Client: Which surface of the target, an IrrE N-terminal-like domain-containing protein, does this nanobody cover?
Target sequence: MKLREIKYKNKVIKVKFKDIEDYAVYHYNDNLLTIRKGLTKRILGRTLFHEIFHIIMTLNDFKVAPHGEERVAELTEEYYSILLNNKILRNTIIRCFKV
Starting nanobody: QVQLQESGGGLVQPGGSLRLSCTASESIFNFSEIGWYRQISGKERELVARINVRTNKIDYSDSVKGRFTITRDNTKNTVYLQMNSLKRGDTAVYYCNAIKRFGFFVLDIWGQGTQVTVSS

In silico complex, binder last:
């Protein structure tokens, strides 16, 4: 496993892989993301998408009802899928963020 | 930022009572679980009492059952732990803990802890 940290604004979230019951636990006070060992590639990708989304929501104090937050996380996955399946779109967006 | 702030710890004689408060920086309804853990010196942190926010089901550890009561005041974003019939073995740092659960995706949040000392 090569993922060791995630940079977000002025924070560095440490990442560790462990034998845990859940797919992932974000330890808010330690700025630590623990991920379950042995997840399949698809489950790991889904886990990272959902957990990072919920971390971003929590770190920005952006609060919605729990069902609504999960619905927005699902829509964020759909947005990423559009980027994955549309190379010209993805590259255009990347070029626009480069100054 | 998400905060859990405990208060109400202190020194008390055996048989005495204390009431701990944990005030959250957001609505209790935004959590899946909220409650109290404690760490007795030289031991691992252990469950004391926990509320499932949606169902209102309460779990107590066997060591405190019948002596401690957890309650919530949603209008104050506060959870209380009423500790009665305190024993020297209840001496510990008491931590408020809250969980946001999205299936197998979990966010785990702790307060800083408050010391409870039971001594004559």
């Amino acid at each position: 496993m090569k993922l060791r940290e995630i940079k977000y604004k002025n924070k560095v979230i440490k990442v560790k892989f462990k034998d845990i019951e859940d797919y992932a636990v974000y330890h808010y006070n330690d700025n630590l993301l623990t991920i379950r060992k042995g997840l399949t590639k698809r489950i790991l990708g889904r886990t990272l998408f959902h957990e990072i989304f919920h971390i971003i929501m929590t770190l920005n104090d952006f609060k919605v009802a729990p069902h609504g937050e999960e619905r927005v996380a699902e829509l964020t996955e759909e947005y990423y899928s559009i980027l994955l399946n549309n190379k010209i779109l993805r590259n255009t967006i990347i070029r626009c963020f480069k100054v | 930022q998400v905060q859990l702030q405990e208060s109400g710890g202190g020194l008390v004689q055996p048989g005495g009572s204390l009431r701990l408060s944990c005030t959250a920086s957001e609505s209790i309804f935004n959590f899946s679980e909220i409650g109290w853990y404690r760490q007795i010196s030289g031991k691992e942190r252990e469950l004391v009492a926990r509320i499932n926010v949606r169902t209102n089901k309460i779990d107590y550890s066997d060591s405190v059952k019948g002596r401690f009561t957890i309650t919530r005041d949603n209008t104050k974003n506060t959870v209380y732990l009423q500790m009665n019939s305190l024993k020297r073995g209840d001496t510990a740092v008491y931590y408020c803990n809250a969980i946001k659960r999205f299936g197998f995706f979990v966010l785990d949040i702790w307060g800083q802890g408050t010391q409870v000392t039971v001594s004559s």

Consultant: It covers the target's A24–H27 strand, nearby loops, and helical residues including H50, H54 and E70. The binder's CDR3 loop pairs with that strand, backbone to backbone. Numbering is sequential along each chain, rather than by an antibody scheme. Every structure and verdict here comes from computation, with no affinity measured.

Client: Take K100T/R101H/F105E. The binder's K100 has no steady contact, R101 forms a salt bridge with target D22, and F105 rests against target Y23, T47 and H50.

Consultant: This variant is computed to be strongly unfavorable, with no reliable pose. Losing the salt bridge while placing a carboxylate near target E51 may be responsible.

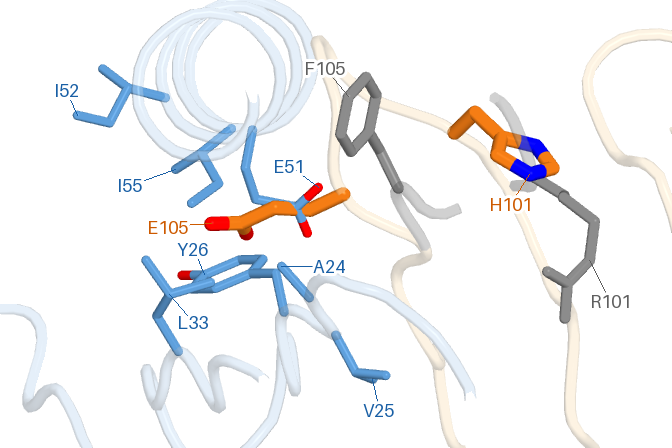
F105E and R101H overlaid on the earlier pose near target Y26, E51 and I55, with old side chains gray, new ones orange and target residues blue. Each close-up shows one of several predicted models, with close polar atoms joined by dashes; some don't hold up in repeat predictions, and the text doesn't count them.

Client: What about F102L/F104L/L107F? F102 touches target H54, P66, E69 and E70, F104 pairs with target Y23 and A24, and L107 meets target Y26, H54 and T58.

Consultant: It is inferior by the score, and its placement is uncertain. All remain hydrophobic, so shape probably matters too.

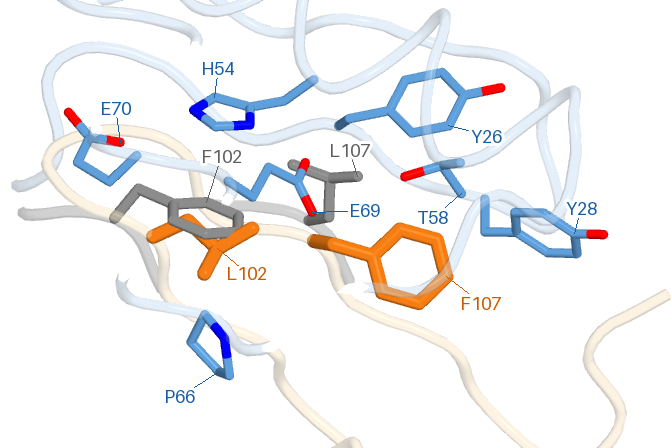
F102L and L107F beside target Y26, H54 and P66.

Client: And F102Q/F105Q, replacing both rings that lie against the target's helices?

Consultant: That is predicted to destabilize the complex greatly. No dependable pose emerges, perhaps because too much nonpolar packing disappears at once.

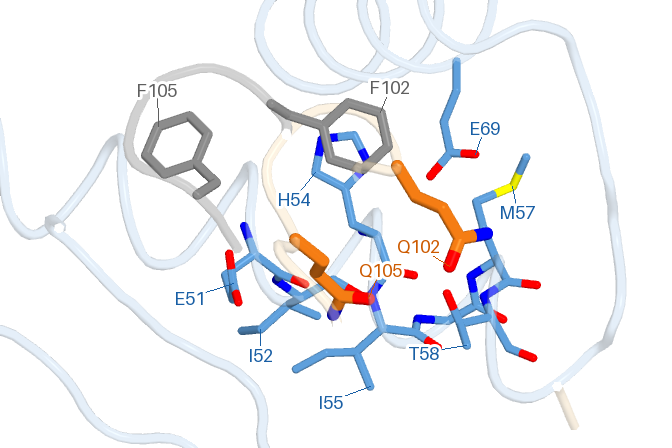
F105Q and F102Q overlaid on the earlier pose near target E51, H54 and E69.

Client: How does F29L/K57A/F104Q/F105S fare? The binder's F29 grazes target P66, K57 has no steady partner, and F104 and F105 both lean on target Y23.

Consultant: The prediction is neutral. Binder L29 and A57 make no lasting contact, Q104 keeps the backbone pairing, and S105 hydrogen-bonds to target E51, possibly offsetting the lost ring.

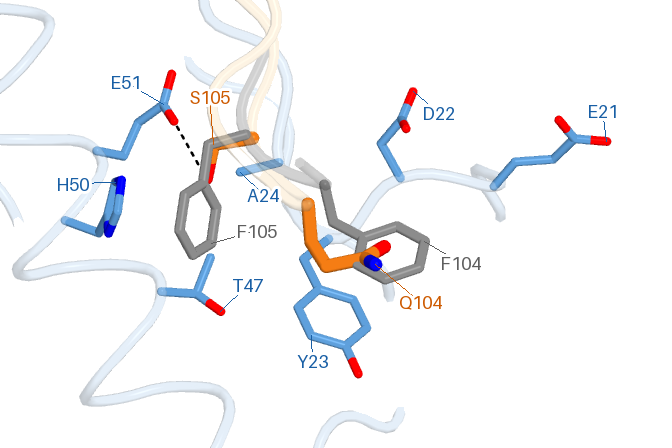
F105S and F104Q with target Y23, H50 and E51.

Client: Consider F102W/L107I, where both old side chains pack against target H54.

Consultant: This is predicted to stabilize the complex substantially, and becomes the working design. W102 still covers target H54, E69 and E70, and hydrogen-bonds to the P66 backbone, which phenylalanine's ring cannot do. I107 adds target I55 to its contacts, and binder V106 gains a backbone hydrogen bond to target E51. Either mutation could account for the gain.

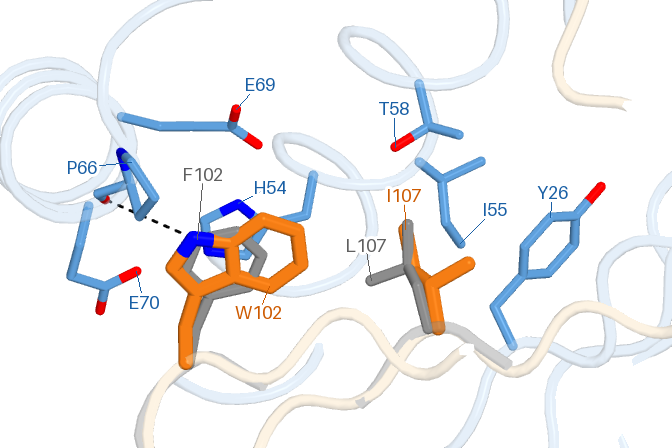
L107I and F102W among target H54, I55 and P66.

Client: What of W102K/D108K? W102 has those new contacts, and D108 pairs its backbone with target Y26 and Y28.

Consultant: It is predicted to be harmful. K108 retains the pairing and touches target V25, but K102 reaches only H54 and E70. Even beside acidic residues, positive charge seems a poor substitute for the broad ring.

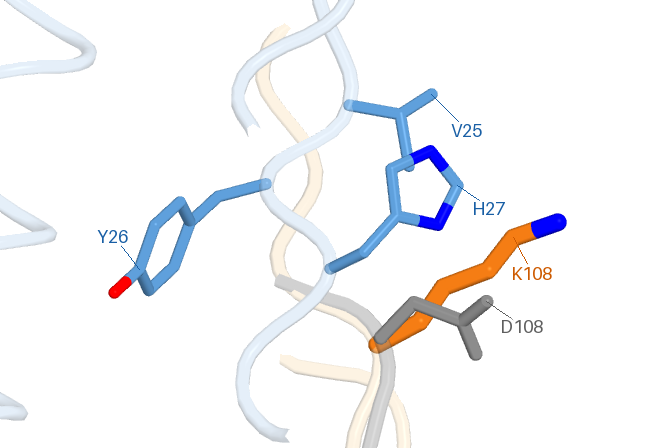
D108K alongside target V25, Y26 and H27.

Client: Suppose we take R101K/F105W/D108E. R101 bridges to target D22, F105 contacts target Y23, T47, H50 and H54, and D108 pairs with the strand.

Consultant: The variant is superior by the score and is carried forward. K101 preserves the salt bridge. W105 lies against target R46, T47, H50 and E70 and hydrogen-bonds to T47, while the longer E108 bonds to target H27. Both additions plausibly contribute.

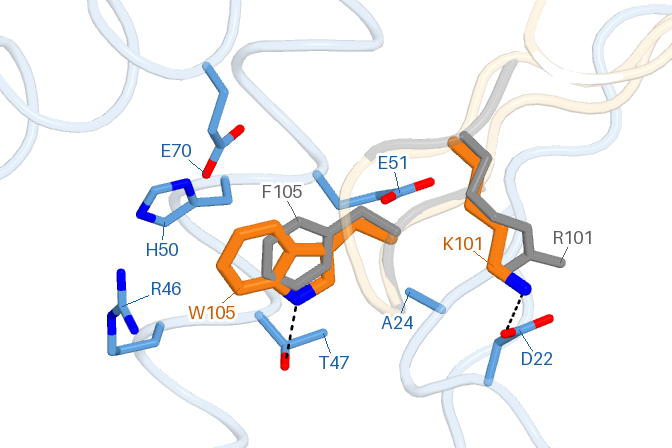
F105W and R101K with target D22, T47 and H50.

Client: And F104A/E108Y? F104 sits against target D22 and Y23, and E108 holds that H27 bond.

Consultant: The pair is computed to be unfavorable. Backbone pairing survives, Y108 touches target V25, and binder K100 gains a bond to target T58. The vanished H27 bond or alanine's smaller surface may explain the decline.

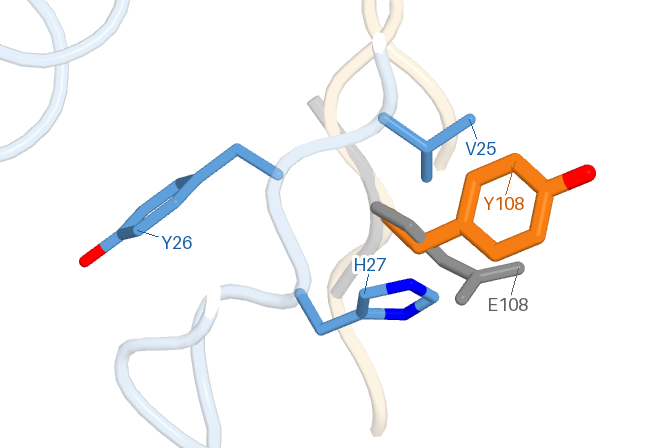
E108Y next to target V25, Y26 and H27.

Client: What happens with F104I/I107L? F104 pairs with target Y23 and A24, and I107 nestles against target Y26, H54 and I55.

Consultant: It is predicted to be severely deleterious. I104 loses the A24 pairing, L107 touches only target Y26 and T58, and binder V106 no longer bonds to target E51. The loop apparently seats less well.

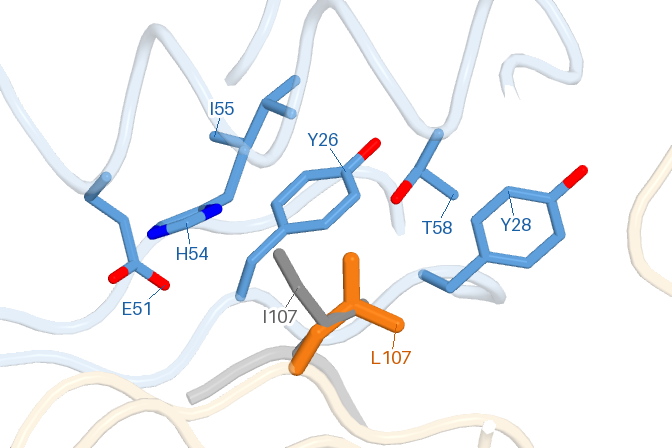
I107L amid target Y26, H54, I55 and T58.

Client: How about R54G/K57A/F104Q? The binder's R54 and K57 lack steady contacts, while F104 packs against target D22 and Y23.

Consultant: The mutations are predicted to be harmless, without improving on the working design. Binder G54 and A57 stay clear of the target. Q104 keeps the pairing and Y23 contact, suggesting that a ring is optional here.

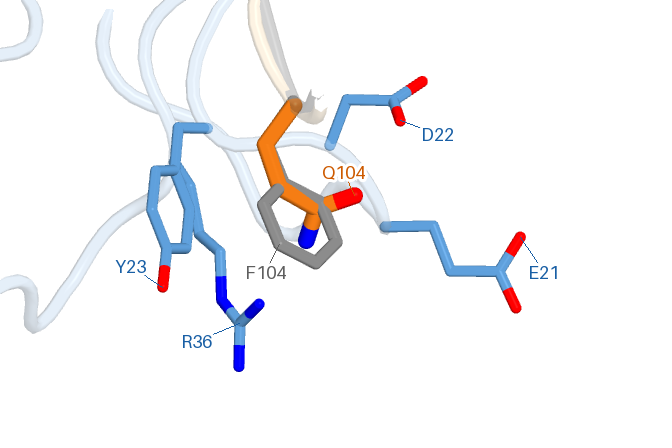
F104Q near target E21, D22 and Y23.

Client: And S32Y/N52R/R54G/F104Q? Of these binder residues, only F104 steadily touches the target, along D22–A24.

Consultant: This combination is predicted to be beneficial and becomes the working design. Q104 behaves as before, and the others still make no steady contact. Binder Q1 and Q3 take over from V2 at target Y28. Since R54G and F104Q appear in the preceding neutral variant, S32Y or N52R may act indirectly, but the contacts do not show how.

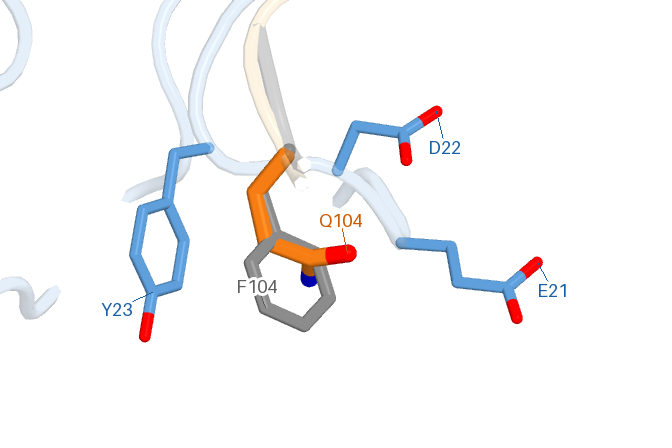
F104Q beside target E21, D22 and Y23.

Client: What about E26Y/N30G in CDR1? Binder E26 rests on target K63, and binder N30 on target P66.

Consultant: By the score, it is inferior. The new tyrosine only brushes target D61, and the glycine makes no steady contact. Binder Q3 also lets go of target Y28 and D61, although V2 returns to Y28 and K100 bonds to target T58. These peripheral contacts may help anchor the nanobody.

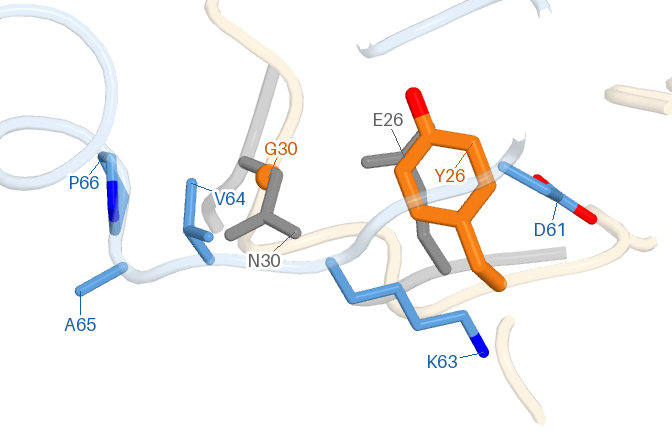
N30G and E26Y by target D61, K63 and P66.

Client: Take W105E/V106D/I107K. W105 covers target T47 and H50, V106 pairs with target A24 and Y26, and I107 meets target Y26 and H54.

Consultant: It is predicted to destabilize the complex badly, leaving no trustworthy pose. Burying charges where nonpolar side chains sit is probably too costly.

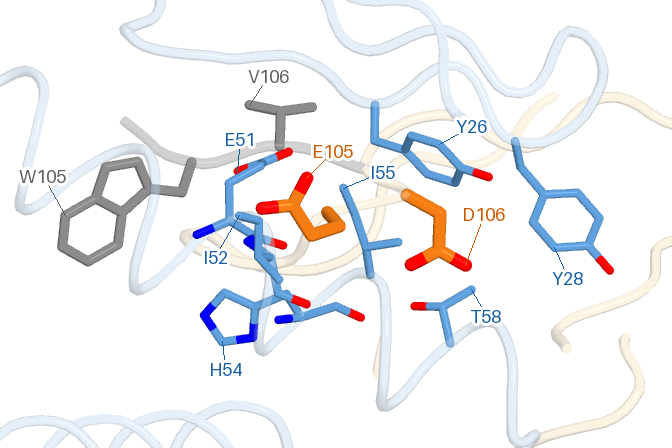
W105E and V106D overlaid on the earlier pose near target Y26, E51 and H54.

Client: And W102Y/W105Y/I107L/E108D? The tryptophans bond to target P66 and T47, I107 packs on target H54, and E108 bonds to target H27.

Consultant: The computed effect is very unfavorable. Y102 bonds to target E69, L107 still packs, and D108 keeps the H27 bond, but both tryptophan hydrogen bonds disappear. Binder V106 again loses target E51, a recurring feature with L107 that suggests isoleucine positions the backbone better.

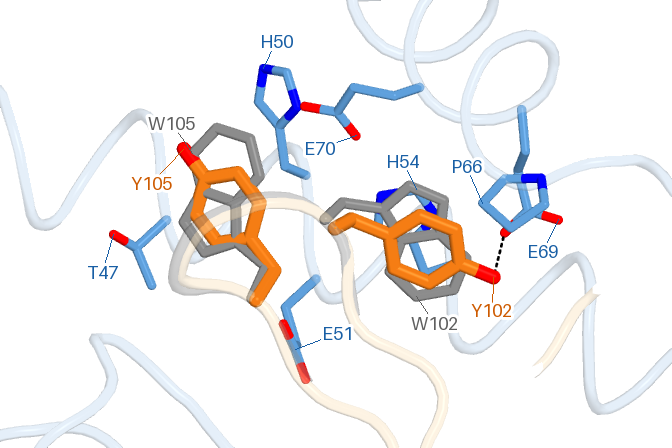
W105Y and W102Y against target T47, H50, P66 and E69.

Client: What of K101R/I109P? K101 bridges to target D22, and I109 lies on target Y28.

Consultant: This is predicted to be highly deleterious, and the pose becomes unreliable. Arginine makes that bridge in earlier designs, so proline is the likelier cause, perhaps by distorting the end of the paired strand.

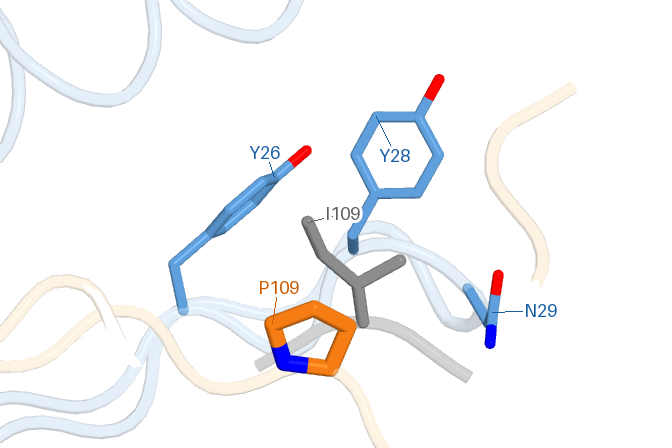
I109P near target Y26, Y28 and N29.

Client: How does G103N/W105Y/V106L/I109S do? G103 skims target D22, W105 bonds to target T47, V106 touches target D22 and V25, and I109 covers target Y28.

Consultant: It is predicted to be markedly harmful. N103 bonds to target E70 and L106 retains valine's contacts, but Y105 lacks the T47 bond and S109 scarcely reaches target Y28 and N29. Binder Q3 also loses its hydrogen bonds. Reduced packing at 105 and 109 is a plausible cause.

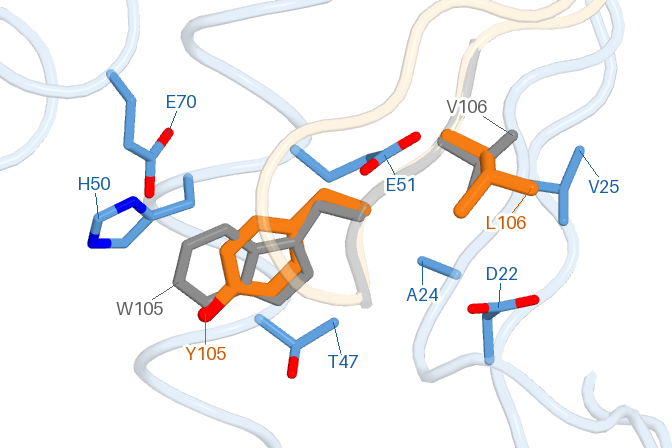
W105Y and V106L with target V25, T47 and H50.

Client: Which design is best overall?

Consultant: The one carrying S32Y/N52R/R54G/R101K/F102W/F104Q/F105W/L107I/D108E. It is far superior to the start by the score, with a confidently predicted interface.
Its sequence: QVQLQESGGGLVQPGGSLRLSCTASESIFNFYEIGWYRQISGKERELVARIRVGTNKIDYSDSVKGRFTITRDNTKNTVYLQMNSLKRGDTAVYYCNAIKKWGQWVIEIWGQGTQVTVSS

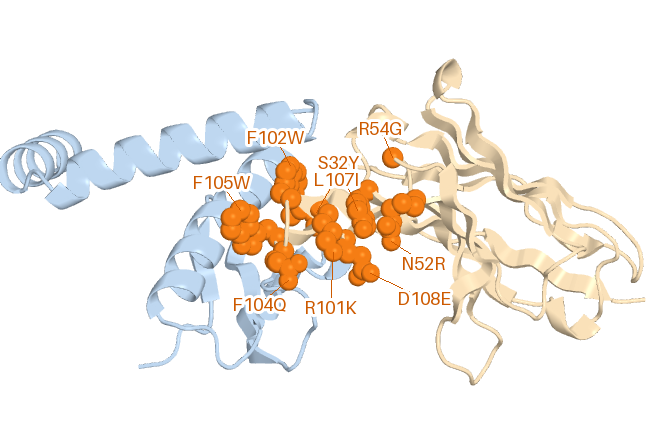
The final complex, with the target pale blue, the binder pale orange and side chains differing from the start as orange spheres.

Client: So what does this target want from a binder?

Consultant: The predictions favor an intact CDR3 strand, with binder positions 104, 106 and 108 pairing along target Y23–Y28. Against the helices, they favor tryptophan at 102 and 105, which combines broad packing with hydrogen bonding, and isoleucine at 107. They also favor a positive residue at 101 for target D22, glutamate at 108 for target H27, and nonpolar side chains at 106 and 109. Position 104 accepts phenylalanine or glutamine.

They argue against charges at 102 or 105–107, leucine at 107, proline or serine at 109, and giving up the CDR1 contacts with target K63 and P66. Because every variant combines mutations, these single-position preferences remain inferences.